# Side-chain substitutions in a minibinder against CheW

The target is chemotaxis protein CheW from a Nitrospinota bacterium.

Target sequence: MMKEYVIFSVGGAWYAFPILNIAFPIMSIGTGKAEKSVMQVQPLPRQGQFMKGLANVHGEICVVLSISAILGLDHGNDDFGVGEGIFFRHTNGYTYGFLLETVPDIISISTDDIEPVPHSLGEAGAHLLVGVYQRENGPLLGMLNPALLVDAARA

Starting binder: MEGYKFSVELEKDEDGDDVHVIQVEEPDGEIHTLNIIPASMGFSDKELEAKKKIVAMIYKEMVVDR

Predicted starting complex, target first:
Amino acid sequence: MMKEYVIFSVGGAWYAFPILNIAFPIMSIGTGKAEKSVMQVQPLPRQGQFMKGLANVHGEICVVLSISAILGLDHGNDDFGVGEGIFFRHTNGYTYGFLLETVPDIISISTDDIEPVPHSLGEAGAHLLVGVYQRENGPLLGMLNPALLVDAARA
Amino acid sequence: MEGYKFSVELEKDEDGDDVHVIQVEEPDGEIHTLNIIPASMGFSDKELEAKKKIVAMIYKEMVVDR
């Protein structure tokens, strides 16, 4: 079965999110220094390393998370000023977002070609992958489940 | 939440435009802004109160009850 994924890099590694159940079209979200017309993430006091803050997306209050922190990557590439927000509705009733540094590519992947995460994969965050996909002419993709990322961030 | 007070205040941003600010006053008296909503979005007082309650629930779950 062919399904569509957004693909992106974090910390030099490549990942994919499924797009079937995104809450909104992908949109630009500011993290403090963005222009006034861009929706903004408001940080919370003592929010911890996994959270970037709250955003008001078309009147809905959403929780924005740090994908690099959740994956256990050293941050520094979390501070890009404006990110491309991808949002997912969680079964706990909240909508959660992740910010991508650049506009992601969208590709179609046969789910039959997604393989189990190999034991030898030593990448940070490997326990959060639901599979891997080897592109014919590109780096390996770590296949993510947004709900697992949210669960990991709920410390 | 005992000792925590949540409010929605009408304020001016850096450009002089009206914004609704959802705030928390912590038990120690410190006040923090949790969300900023442009007044131009036109939300009613009832809608703003509902947003404040959602923000308060998130703050409790993600910050206070960690």

All structures and binding effects described here come from computational prediction, not laboratory measurement.

## 1. K51F

Binder K51, on the helix, hydrogen-bonds to the backbone of target G59. For the binder carrying K51F, predicted association is favored over the starting design, so this becomes the template.

The ring rests against target G59 and I61, and binder I36 picks up target Q42. Here the added nonpolar contact seems to outweigh the lost hydrogen bond.

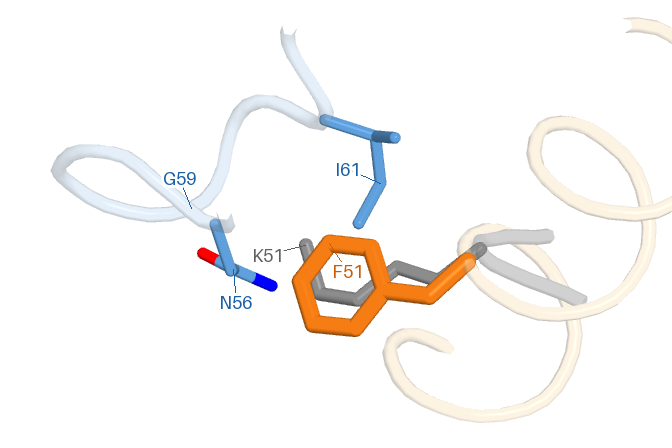
K51F near target N56, G59 and I61, with the old side chain in gray, the new one in orange and target residues in blue. These views use one predicted model apiece and draw its polar contacts as dashes; the text goes by what most predictions agree on, which may be fewer bonds.

## 2. Y59F

Binder Y59, further along the helix, lies against target P45 and hydrogen-bonds to R46. By the model's reckoning, the Y59F variant is a far weaker binder than the template, which stays.

Phenylalanine keeps the P45 contact but has no hydroxyl to offer R46. The pose shifts, and binder T33, N35 and F43 lose contacts, suggesting that tyrosine helps position the whole binder.

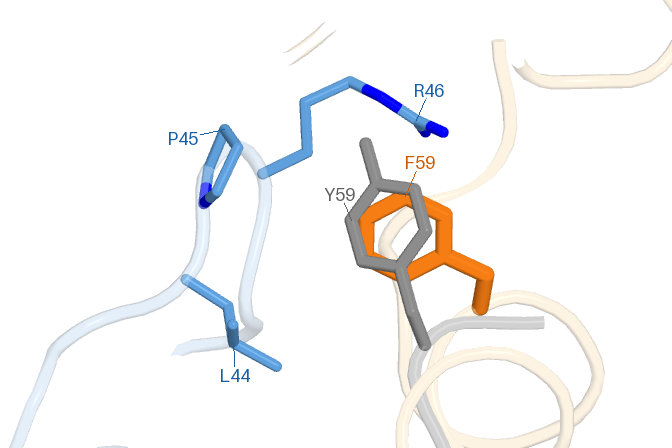
Y59F beside target L44, P45 and R46.

## 3. N35F

Binder N35, on the third strand, hydrogen-bonds to the backbone of target L54. If we introduce N35F, we see tighter predicted binding, and the substitution is kept.

The ring spans target Q42, L54, A55, N56 and I61, while binder I36 trades its packing against Q42 for a backbone hydrogen bond. Covering this partly hydrophobic patch probably pays better than asparagine's polar contact.

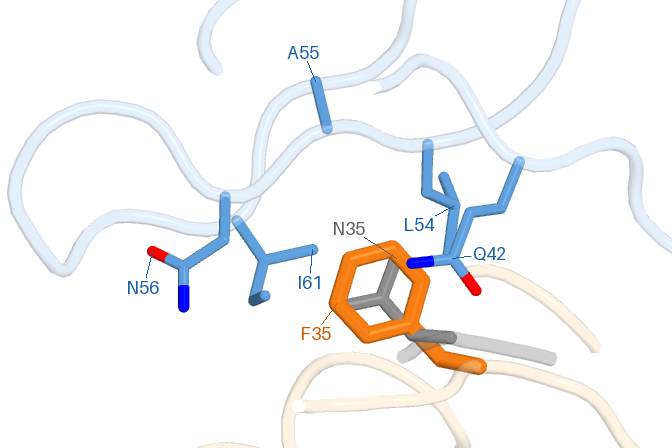
N35F among target Q42, L54, A55, N56 and I61.

## 4. I58M

Binder I58 extends from the helix toward target L54, V63 and Y94. Carrying I58M, the binder is predicted to be severely impaired relative to the template, so isoleucine stays.

Methionine keeps those partners and reaches target I61, but binder V55 loses I61 and binder E61 loses its hydrogen bond to target Y94. The longer, more flexible chain may disturb its neighbors' fit.

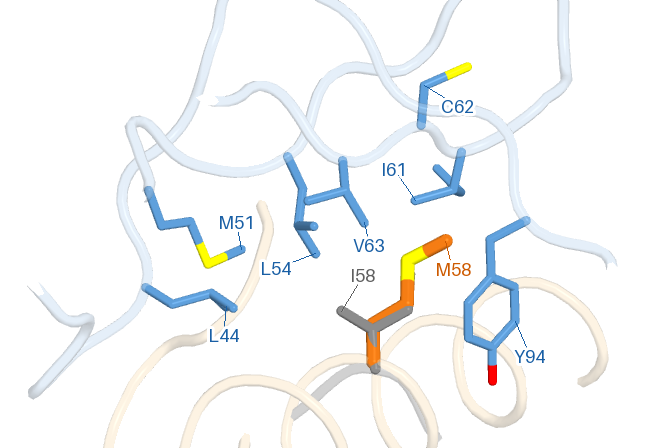
I58M with target residues including L54, I61, V63 and Y94.

## 5. Y59K

In the current template, binder Y59 sits against target L44 and P45. Bearing Y59K, the binder is expected to bind far less strongly, and the template stands.

The model cannot place this variant reliably. Lysine lacks the ring and would bring positive charge near target R46, either of which could hurt. Together with step 2, this suggests a need for tyrosine specifically.

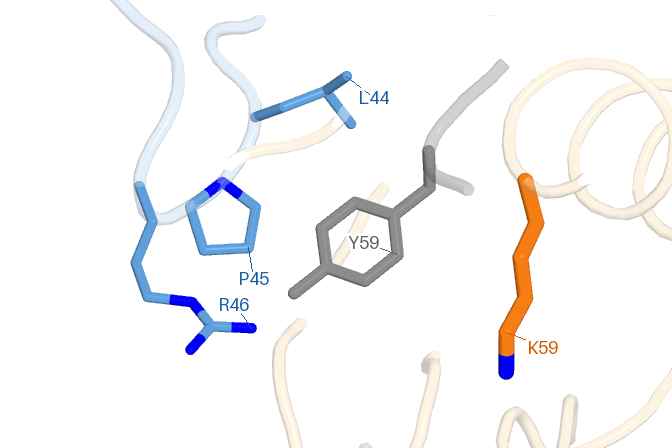
Y59K laid onto the earlier design's pose, beside target L44, P45 and R46.

## 6. T33I

Binder T33, on the third strand, only grazes target P45. With T33I, predicted association is on par with the template, and threonine is retained.

Isoleucine also just brushes P45, and binder M57 loses touch with target Y94. Extra hydrophobicity probably earns little where there is so little surface to bury.

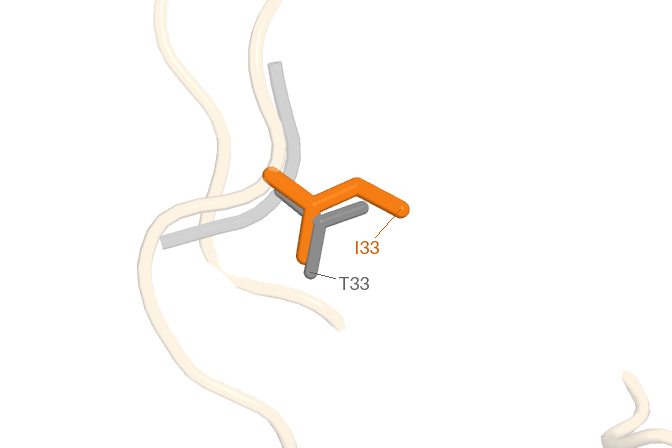
T33I, with no target residue close enough to be drawn.

## 7. V63F

Binder V63, near the helix's end, nestles against target L44 and R46. By the model's reckoning, the V63F variant is a much weaker binder, and it is dropped.

No dependable pose emerges, so the new contacts are unknown. A plausible explanation is that the space beside this target loop fits valine but not a ring.

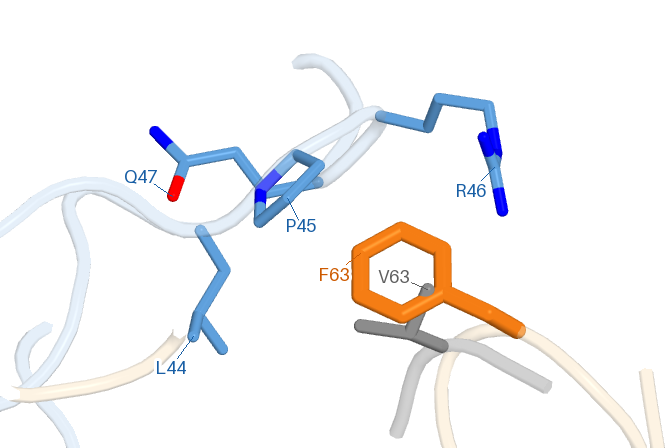
V63F near target L44, P45, R46 and Q47.

## 8. F35W

Binder F35 covers target Q42, L54, A55, N56 and I61. Introducing F35W gives far looser predicted binding, so the template is unchanged.

Again the placement is uncertain. Although this patch welcomes phenylalanine, tryptophan's fused rings may be too wide for it.

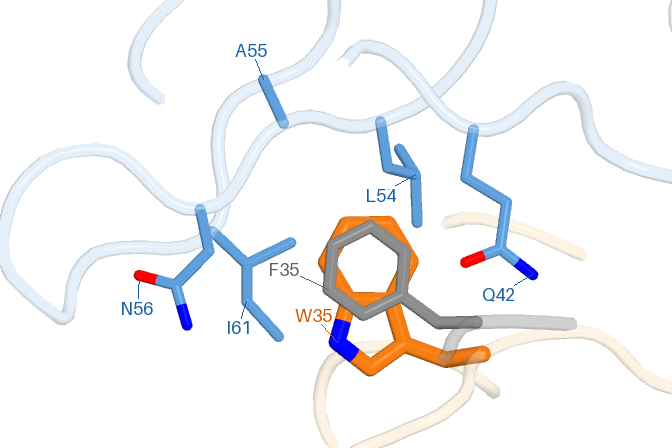
F35W with target Q42, L54, A55, N56 and I61.

## 9. R66L

Binder R66, the last residue, hydrogen-bonds to the backbone of target A153 and A155 and leans on R154. Carrying R66L, the binder is essentially unchanged in predicted binding, and arginine remains.

Leucine forms neither hydrogen bond and merely skims R154. In this template, those bonds appear dispensable.

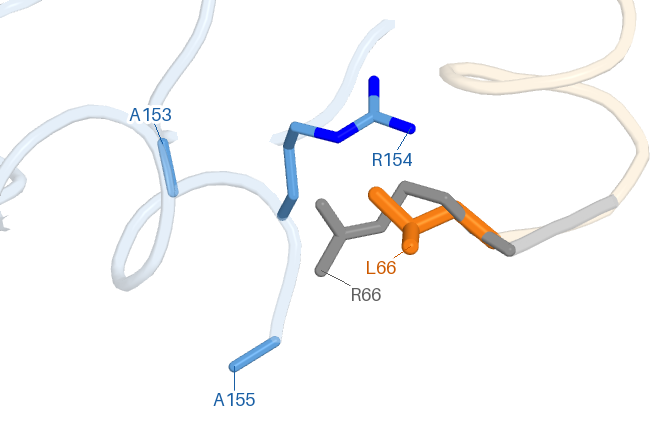
R66L near target A153, R154 and A155.

## 10. F51W

Binder F51 rests on target G59 and I61. Bearing F51W, the binder is predicted to bind much less strongly, and the variant is set aside.

Tryptophan additionally reaches target N56, but binder F35 and V55 both lose target I61. The larger ring probably crowds the other side chains sharing that residue.

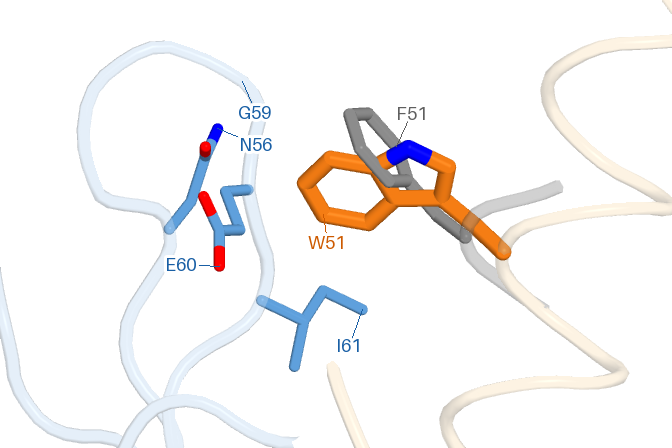
F51W against target N56, G59, E60 and I61.

## 11. M62W

Binder M62, late in the helix, touches target M51. For the binder carrying M62W, computed association is favored over the template, which it replaces.

Tryptophan keeps target M51 and extends to V63, L65, A153 and R154. This broad, largely nonpolar site apparently has room that methionine leaves unfilled. The gain comes even though binder V55 loses target I61, and binder M57 and I58 lose target Y94.

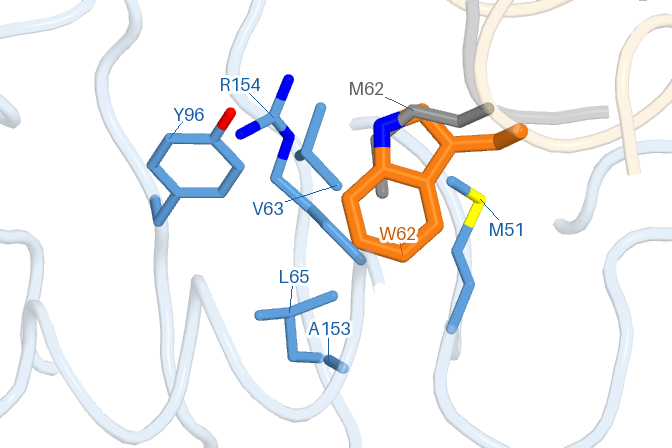
M62W among target M51, V63, L65, Y96, A153 and R154.

## 12. F51K

Binder F51 still contacts target G59 and I61, and F51K restores the starting residue. By the model's reckoning, this variant is a stronger binder than the template, and it is carried forward.

Lysine hydrogen-bonds to the target's G59 backbone and now also lies along I61. Binder V55 regains I61, binder M41 meets target H58, and the backbone bond to target Q42 passes from binder I36 to T33.

This reverses step 1, but F35 and W62 have arrived since. With F35 already covering target I61, a slim chain with a polar tip may fit better than another ring.

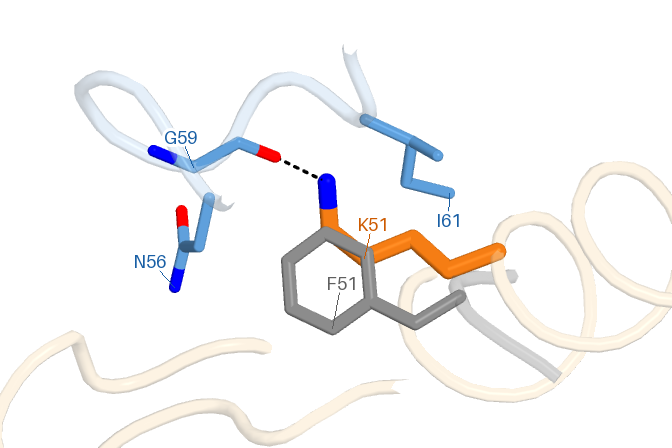
F51K beside target N56, G59 and I61.

## 13. F35M

Binder F35 now contacts target L54, A55, N56 and I61. If we introduce F35M, predicted binding holds steady, and the template keeps phenylalanine.

Methionine reaches the same partners. Taken with steps 3 and 8, this suggests the patch needs a moderately large hydrophobic side chain, aromatic or not.

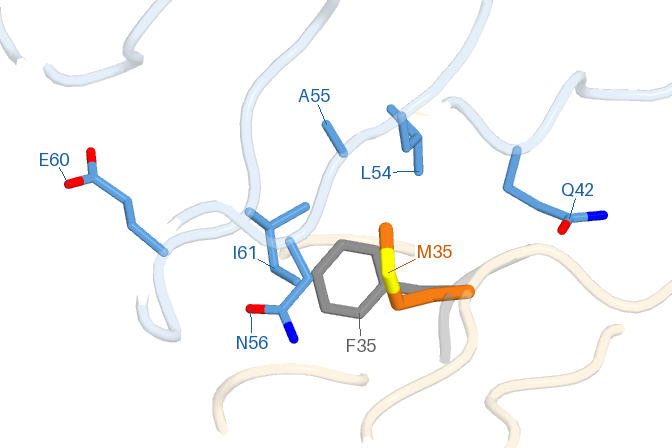
F35M with target residues including L54, A55, N56 and I61.

## 14. I54T

Binder I54, on the helix, touches target I61. Carrying I54T, the binder is about unchanged in computed binding, so the template stays.

Threonine preserves the contact. It is beta-branched like isoleucine, and its methyl group may supply all the packing needed here.

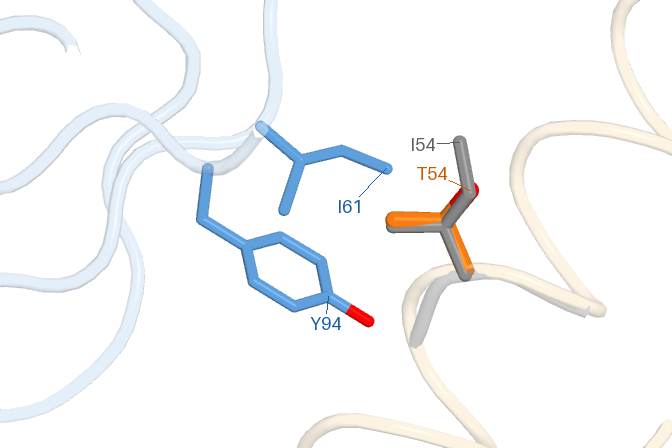
I54T near target I61 and Y94.

## 15. T33F

Binder T33 now makes a backbone hydrogen bond to target Q42. Bearing T33F, the binder is expected to bind with much the same strength, and the substitution is not adopted.

The bond persists and the ring finds no new partner. As in step 6, the side chain seems to matter little.

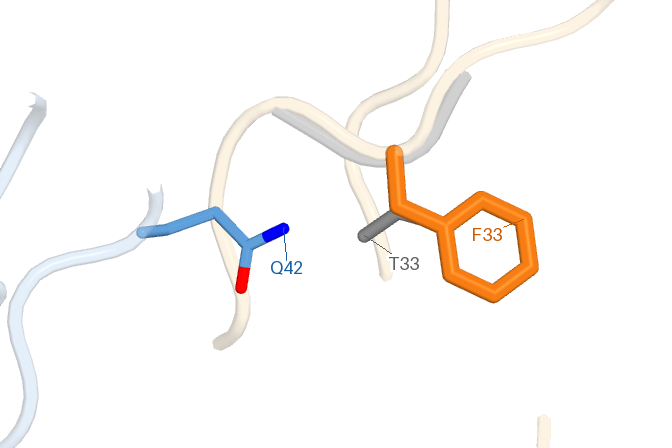
T33F beside target Q42.

## 16. P38A

Binder P38, on the third strand, lightly brushes target N56. With P38A, predicted association is disfavored relative to the template, so proline stays.

Alanine makes no lasting contact. Binder M41 loses target H58, binder Y59 loses target P45, and the backbone bond to target Q42 moves back to binder I36. Proline's rigidity may help hold the strand and following loop in shape.

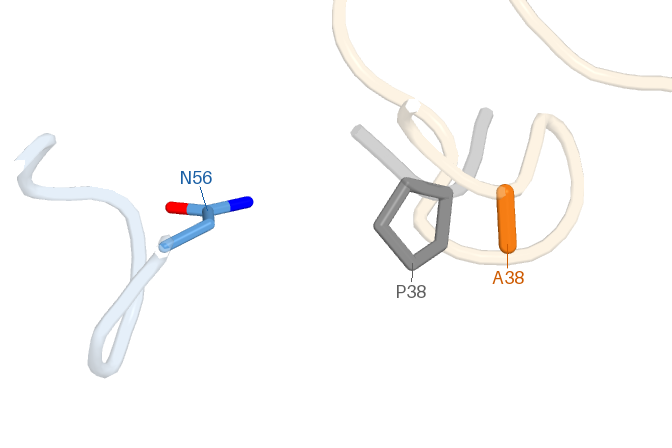
P38A near target N56.

## 17. R66I

Binder R66 hydrogen-bonds to the backbone of target A153. By the model's reckoning, the R66I variant is a far weaker binder than the template and is discarded.

Isoleucine has no persistent target partner. The lost bond alone does not explain so large a drop, since leucine gives it up harmlessly in step 9. Either isoleucine's branching or the changed template could be responsible.

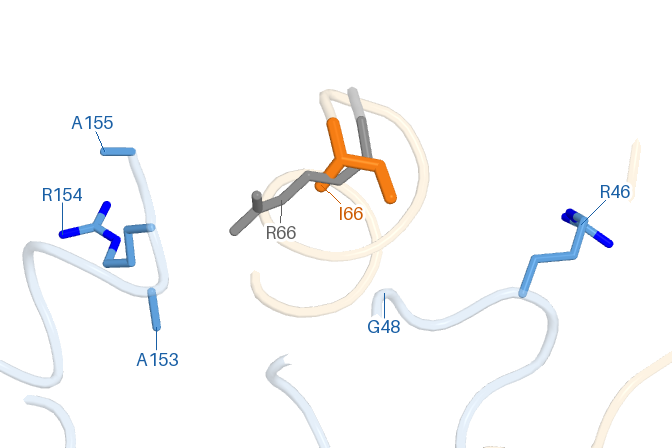
R66I with target R46, G48, A153, R154 and A155.

## What CheW wants from a binder

The best design comes from step 12 and differs from the start by N35F+M62W. It has a confidently modelled interface and far better predicted binding than the starting binder.

Final binder: MEGYKFSVELEKDEDGDDVHVIQVEEPDGEIHTLFIIPASMGFSDKELEAKKKIVAMIYKEWVVDR

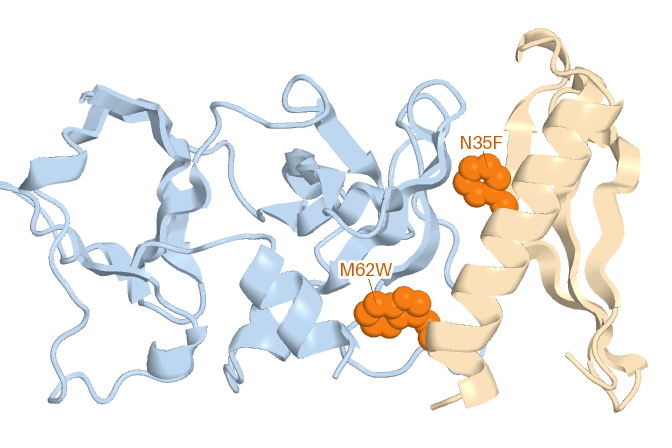
The final complex, with the target in pale blue, the binder in pale orange and the side chains that differ from the start as orange spheres.

The predictions favor hydrophobic side chains sized to their sites. Binder position 35 takes phenylalanine or methionine over target L54, A55, N56 and I61, and position 62 benefits from tryptophan against target M51, L65, A153 and R154. Binder I58, on target L54, V63 and Y94, and binder V63, on target L44 and R46, are best kept as they are.

Among the polar residues, the predictions favor binder Y59, with its ring on target P45 and its hydroxyl at R46. Once F35 and W62 are present, they prefer lysine at binder position 51, bonded to the target's G59 backbone. Salt bridges from binder E26 to target R46 and binder E61 to target R154 also appear, though no step tests them. Binder positions 33 and 54 tolerate the substitutions tried, while P38 and R66 are safer retained.

The binder changes to avoid, by these predictions, are tryptophan at 35 or 51, methionine at 58, phenylalanine or lysine at 59, phenylalanine at 63, alanine at 38 and isoleucine at 66. Position 51 shows that a preference can reverse, so early choices deserve a recheck once the rest of the interface changes.